# Fitting a minibinder around a phenylalanine

A phenylalanine on a target loop sits at the centre of this site, offering its ring to the binder. The target is a phosphoribosyltransferase domain-containing protein from Actinomycetota, and the binder is a 63-residue minibinder. Every structure and binding effect described here is computed rather than measured.

Target sequence: MKSFENLRDAGEKLAALVKTEYSQTPDVILAVIPNGVPVALRVGRDLGVPVRGLPVFRTADGPVVFEVPPVAGLRVIVIDDGVETGAVARVVATQLIKGGPASLTLAVPVCPRQSLAELALHYDQIIAIDKPLVHRSLAWHYLDFDTIGETSAQQLLADQ

Starting binder: MTLADELFDALKEYERKSPNGYAAPIYILPGVDSEEEARAAVERMSDSSKRALLKYVREKIAA

Computed backbone of the complex, before any changes:
């Protein structure tokens, strides 16, 4: 019934799909902090690719990427726990392109079809397991939406 | 000093302290390509968003 048991299960399924759909070897995975981190770490482990955190600070006026990591010339995969409205994914792409990556791919467990067309203007490729017609709360797609805080996400990244 | 001035000054201070230089306002604020545009973007933020971001930036500077 639910597509994913939890964030770890989503990461395992996403890793399998990325291996099938991503034709090159990615240079780095950027995990949207906090809840993209458990998903991304599983993908990074299965692909043998380093994972770095991408801090996103959310305000009433929208998301702010707080520090773009060095991405010049790199094949970058951005991972989050899913897309709802697409606001975070769009701002992330806008800020990352300023750093000059060789390519920019979004990989998420869930991306609504209504968001795919818009996000394709910003990403060279979008990889998603579930593509529902309309967006829903991300919790709707998970049996146990086991979200974490920023401190826990940073600790997970440090332990990789 | 206005709240917007305080926030922009904090962003510039954080930029100076960042070891890799990717902390400049143009890398933090969406849709801006120059310092002038970044200042205008800060001015357009709601007061609640300015205060929240200012607090966060000051915490990062202090760390």
């Amino acid at each position: 019934m639910k597509s994913f048991e939890n964030l770890r299960d989503a990461g395992e399924k996403l890793a399998a799909l990325v291996k099938t759909e991503y034709s090159q070897t990615p240079d780095v995975i950027l995990a949207v902090i906090p809840n993209g981190v458990p998903v991304a770490l599983r993908v990074g482990r299965d692909l043998g690719v380093p994972v770095r955190g991408l801090p996103v600070f959310r305000t009433a006026d929208g998301p702010v990427v707080f520090e773009v990591p060095p991405v010049a010339g790199l094949r970058v995969i951005v991972i989050d726990d899913g897309v709802e409205t697409g606001a975070v994914a769009r701002v992330v792409a806008t800020q990352l392109i300023k750093g000059g990556p060789a390519s920019l791919t979004l990989a998420v467990p869930v991306c609504p079809r209504q968001s795919l067309a818009e996000l394709a203007l910003h990403y060279d490729q979008i990889i998603a397991i579930d593509k529902p017609l309309v967006h829903r709360s991300l919790a709707w797609h998970y049996l146990d939406f086991d979200t974490i805080g920023e401190t826990s996400a940073q600790q997970l990244l440090a332990d990789q | 000093m206005t709240l917007a001035d305080e926030l922009f000054d904090a962003l510039k201070e954080y930029e100076r302290k960042s070891p890799n230089g990717y902390a400049a306002p143009i890398y933090i604020l969406p849709g801006v390509d120059s310092e002038e545009e970044a200042r205008a973007a800060v001015e357009r933020m709601s007061d609640s968003s300015k205060r929240a971001l200012l607090k966060y930036v000051r915490e990062k500077i202090a760390a």

At the start, binder residues Y14, I28, Y56, V57 and K60 surround that phenylalanine, F66. The binder's long loop runs past target V68, Q95 and K98, while its helix 3 covers target F57 and reaches A60 and D61. Each step mutates the baseline, meaning the best binder so far.

## The long loop and its surroundings

Does the P30->V/S48->T variant bind more tightly than the baseline? No, it is predicted to bind less tightly. Loop residue P30 only grazes target P63, V91 and Q95, and S48 in helix 3 has no lasting contact. The variant cannot be placed reliably on the target. Losing proline's rigidity may unsettle the loop, but the two effects cannot be separated.

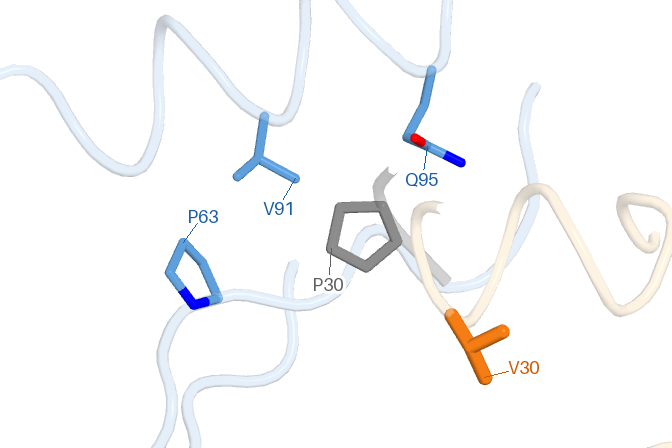
P30->V overlaid on the earlier pose, with the old side chain gray, the new one orange and target P63, V91 and Q95 blue. Only one of the repeated predictions is pictured each time, with dashes for its possible hydrogen bonds; the text counts only contacts that most of the models share.

Does L29->F favour binding or disfavour it? Neither, the prediction suggests. L29 hydrogen-bonds through its backbone to target Q95, whereas F29 rests against target V64. The binder shifts, and among other changes its Y22 trades a backbone bond with target V68 for a bond to K98. Gains and losses seem to cancel, and L29 stays.

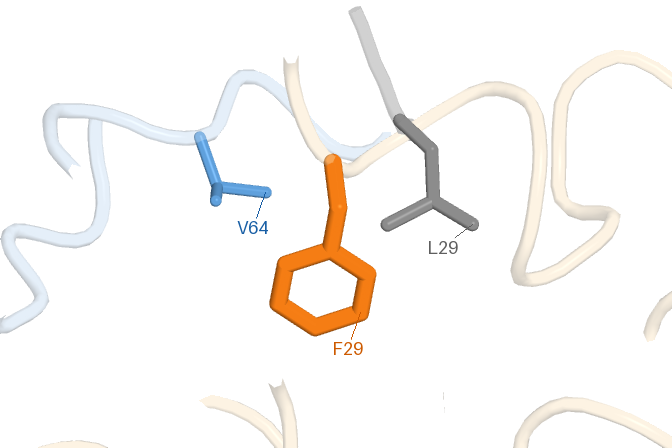
L29->F beside target V64.

What does A24->G do to the interaction? Nothing notable; the modelled interaction holds. Neither residue keeps a contact with the target from this loop position, so removing the methyl group appears to cost little. The baseline is unchanged.

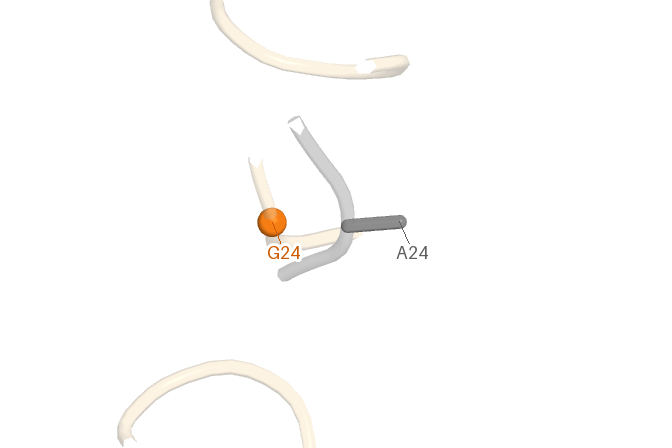
A24->G, with no target residue near enough to draw.

Suppose Y27->W is introduced: what happens to binding? It is predicted to improve, and W27 joins the baseline. Y27 lies against target V68 and K98 and bonds through its backbone to Q95, yet the larger tryptophan has no persistent contact. The benefit may be indirect: the backbone pairing with target V68 passes from binder Y22 to A23, while Y22 meets target E67 and binder P25 meets F66.

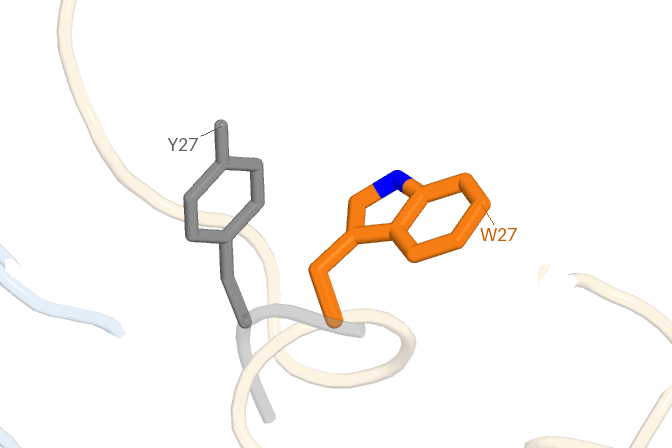
Y27->W, with the old binder overlaid on the new pose.

## Helix 3 and the loop around F57 and F66

Does Y56->N/V57->M help, hurt or make no difference? It hurts predicted binding and is dropped. Both original residues touch target F66, and Y56 also covers F57 and hydrogen-bonds to E150. No dependable pose emerges for the variant. Asparagine probably cannot replace the broad aromatic surface, though the longer methionine may also fit poorly.

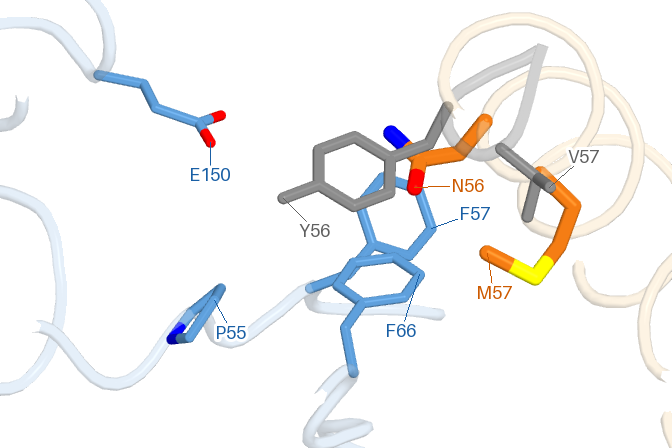
Y56->N/V57->M with target P55, F57, F66 and E150.

Might P25->T/A52->L make this a weaker binder? Yes, weaker by prediction, so the baseline stands. P25 sits against target F66 and A52 against target F57, and the variant's placement is uncertain. Leucine may crowd a space suited to a small residue, or threonine may relax a useful bend in the loop.

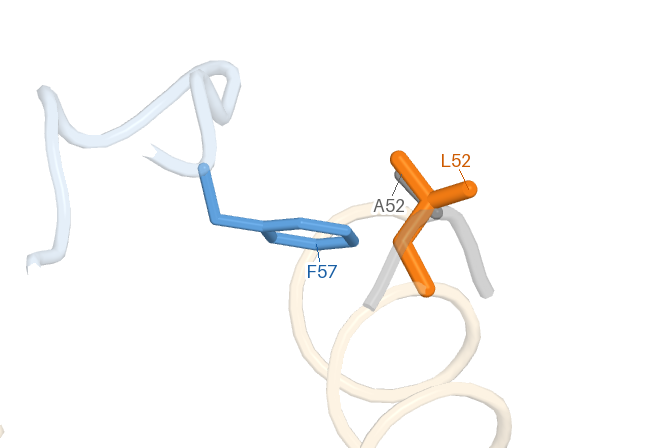
A52->L beside target F57.

Does the S48->E variant hold the target more tightly than the baseline? No, just as tightly in the model. Serine only brushes target A60, while the longer glutamate settles against it. An added contact need not bring a gain, and the mutation is not kept.

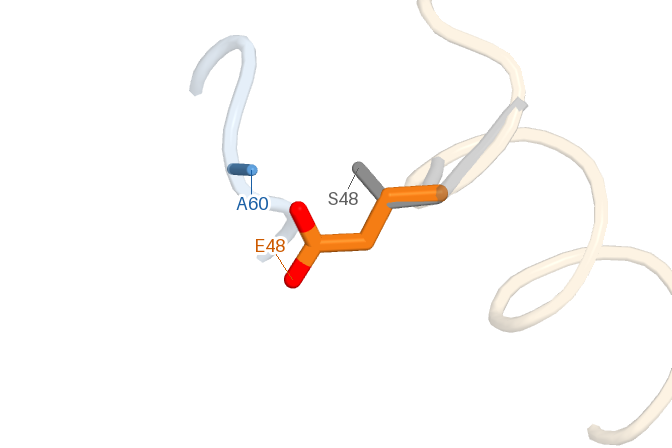
S48->E beside target A60.

Is binding favoured or disfavoured by Y22->F/W27->Y/K60->R? The prediction is that it is disfavoured, and the trio is discarded. Y22 lies along target E67 to P70, W27 has no stable partner, and K60 touches F66 while forming a salt bridge with E150. The variant has no trustworthy pose. Undoing the helpful tryptophan is a plausible cause, though the lost hydroxyl or arginine's broader tip could contribute.

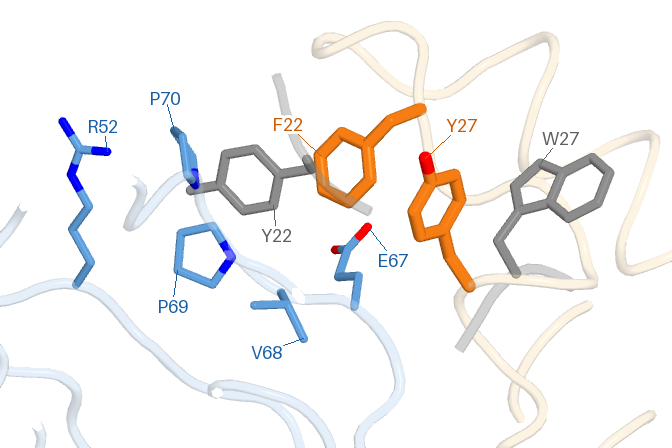
Y22->F/W27->Y overlaid on the earlier pose, with target R52, E67, V68, P69 and P70.

How does S49->Y affect the interaction? It loosens the predicted interaction greatly, so serine stays. S49 nestles against target T59 and hydrogen-bonds to the backbone of A60 and D61 and to the D61 side chain. Tyrosine, which yields no clear pose, carries its hydroxyl much farther out and probably cannot fit this tight polar turn.

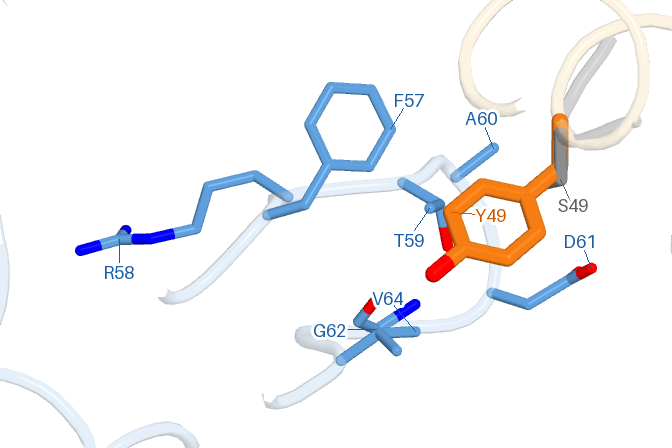
S49->Y overlaid on the earlier pose, with target residues including T59, A60 and D61.

If Y22->F/A24->G is introduced, what becomes of binding? It is expected to improve, and both mutations are kept. Y22 spans target E67 to P70; F22 touches V68 and P70 and takes back the backbone pairing with V68 from binder A23. G24 gives up alanine's faint touch on F66, which binder P25 also leaves, while binder N20 gains a hydrogen bond to E67. The loop seems to reseat, but neither mutation can claim sole credit.

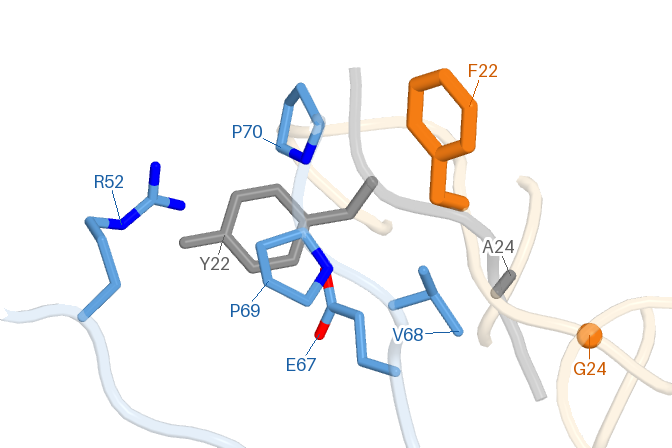
Y22->F/A24->G with target R52, E67, V68, P69 and P70.

How would you rate M45->Q/L53->P: helpful, harmful or neutral? Very harmful to predicted binding, and it is set aside. Loop residue M45 hardly reaches target D61, but L53 lies against both F57 and F66. The variant finds no convincing pose. Proline is the likelier culprit, since it removes leucine's hydrophobic reach and tends to break a helix.

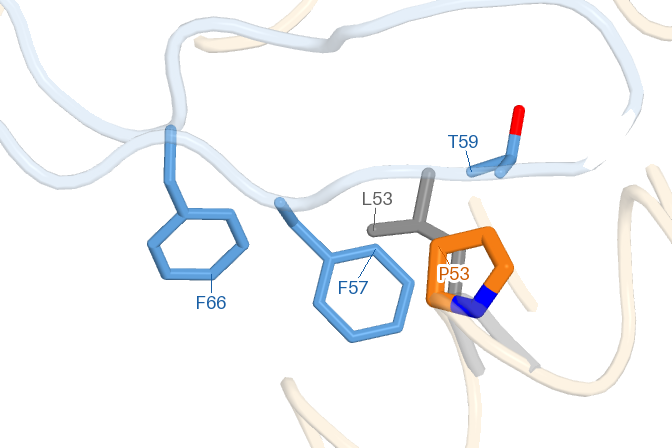
L53->P overlaid on the earlier pose, with target F57, T59 and F66.

## The loop facing Q95 and K98

Could W27->F/I28->A leave the binder weaker? Yes, far weaker by prediction, and neither mutation is kept. In this baseline W27 leans on target K98 and bonds through its backbone to Q95, while I28 covers V64, V65 and F66. Shrinking both probably strips away much of the loop's hydrophobic surface, although the variant's contacts cannot be resolved.

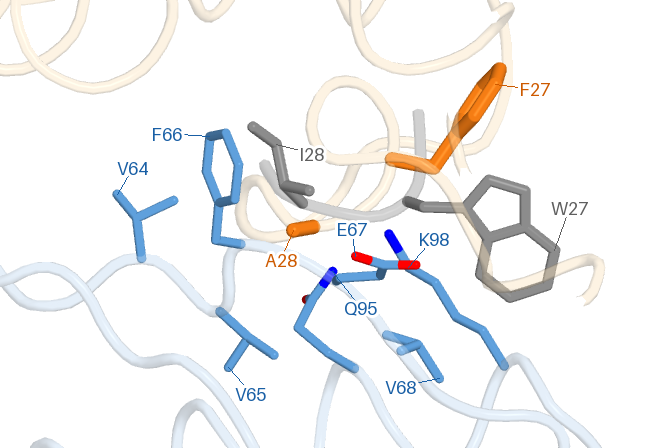
W27->F/I28->A overlaid on the earlier pose, with target V64 to V68, Q95 and K98.

Does W27->Y alone give tighter binding than the baseline? No, modelled binding is much less tight, and W27 remains. Its contacts with target Q95 and K98 give way to an uncertain pose. This step isolates position 27: tyrosine is workable in the starting design, but the present loop appears to depend on the larger indole ring.

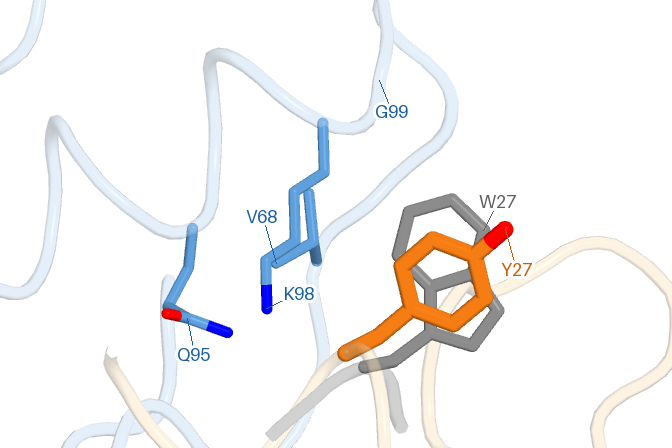
W27->Y with target V68, Q95, K98 and G99.

## The helices and the rim of the site

Does L29->F/V57->A work for binding or against it? For it, in the prediction, and the pair enters the baseline. Position 29 still only skims target Q95 and K98, and A57 touches F66 as valine does, so these contacts do not explain the gain. Elsewhere, binder Y14 gains contact with target E67 and W27 a backbone bond to K98, while binder N20 loses its bond to E67 and I28 its contact with V65.

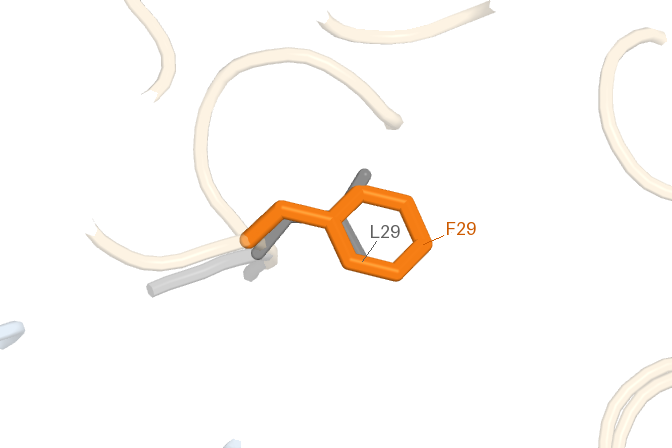
L29->F, with no target residue close enough to show.

What does D5->E/F22->Y/I26->V do to the interaction? It tightens the computed interaction, and all three carry forward. Position 5 in helix 1 has no regular target contact, and position 26 stays at the fringe of K98. Y22 keeps the backbone pairing with target V68 and adds packing against V68 and P70. That is the most visible change, though nothing isolates it as the cause.

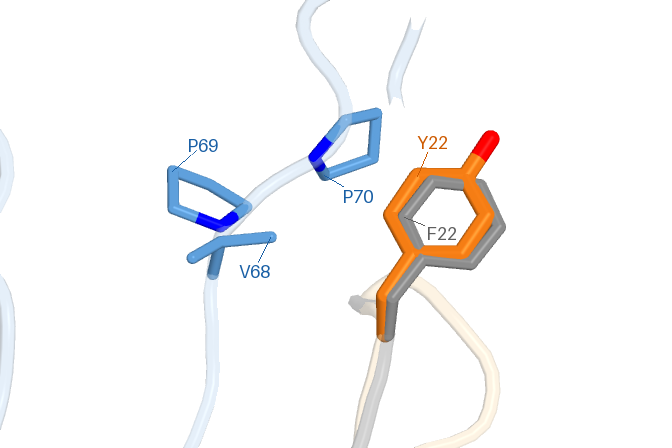
F22->Y with target V68, P69 and P70.

Suppose the binder takes on L11->F/N20->E/K60->M: how does binding respond? It is predicted to weaken, so the baseline holds. Position 11 in helix 1 still meets target F66, and position 20 still grazes P70. M60 touches P55 and F66 but cannot form lysine's salt bridge with E150. That loss may be the cost, perhaps along with a new negative charge in the region of target E67.

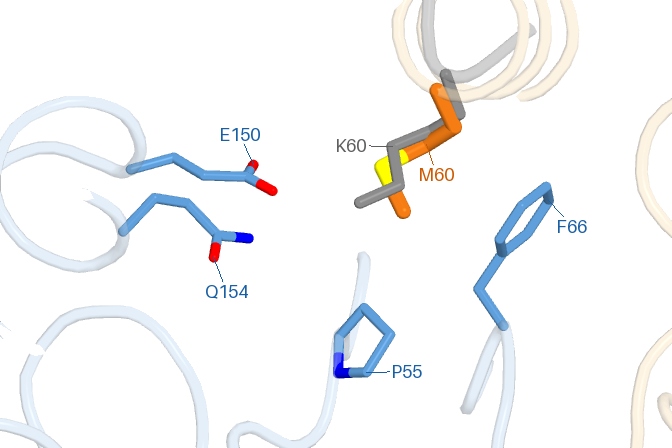
K60->M with target P55, F66, E150 and Q154.

Is L11->V/F29->S a help, a hindrance or neither? A large hindrance to predicted binding, and it is dropped. L11 rests on target F66, while F29 scarcely meets Q95 and K98. The variant has no well-defined pose. Valine may fall short of F66, and polar serine may remove support for the binder's own loop.

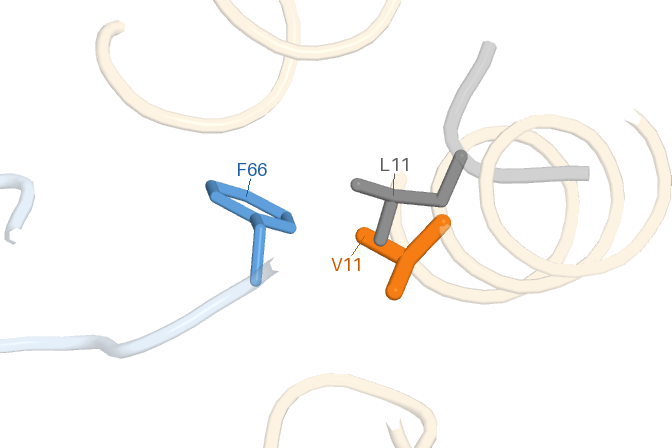
L11->V beside target F66.

Would S48->E/A52->S make a weaker binder? Not weaker; it is predicted to be stronger, in fact, and becomes the baseline. E48 turns a glancing contact with target A60 into real packing, and S52 stays against F57 as alanine does. Since S48->E alone is neutral on an earlier baseline, the gain may come from the small, polar S52 or from the combination.

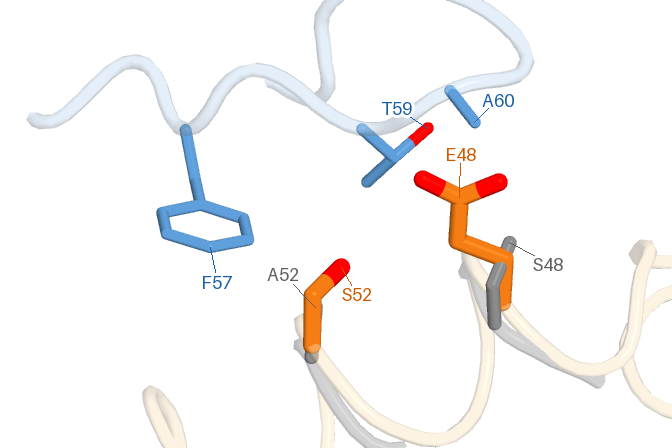
S48->E/A52->S with target F57, T59 and A60.

## The whole interface

This last baseline is the best design overall, with a confidently modelled interface and far better predicted binding than the start. It carries D5->E/A24->G/I26->V/Y27->W/L29->F/S48->E/A52->S/V57->A.

Final binder: MTLAEELFDALKEYERKSPNGYAGPVWIFPGVDSEEEARAAVERMSDESKRSLLKYAREKIAA

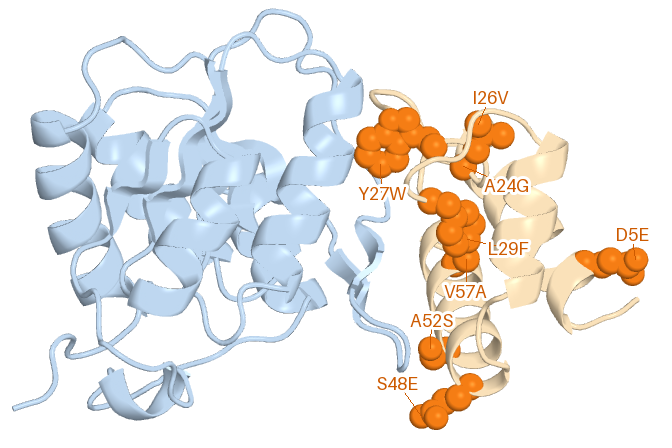
The final complex, with the target pale blue, the binder pale orange and side chains that differ from the start as orange spheres.

The predictions favour a hydrophobic collar around target F66, built from binder L11, Y14, I28, L53, Y56, A57 and the stem of K60. L53 and Y56 also cover target F57, alongside a small residue at 52. In the loop, they favour tryptophan at 27, near target V68, Q95 and K98. Position 22 pairs its backbone with V68, and both tyrosine and phenylalanine appear there in improved designs.

Polar contacts secure the modelled edges. Binder S46 and S49 bond to the target turn around D61, Y14 and S18 bond to E67, and Y56 and positively charged K60 engage E150.

The clearest things to avoid are a bulky ring at 49 and a return to tyrosine at 27, each tested alone. On the less certain evidence of combined mutations, the predictions also disfavour proline in helix 3, a large residue at 52, loss of the charge at 60, and smaller side chains at 11, 28 and 56.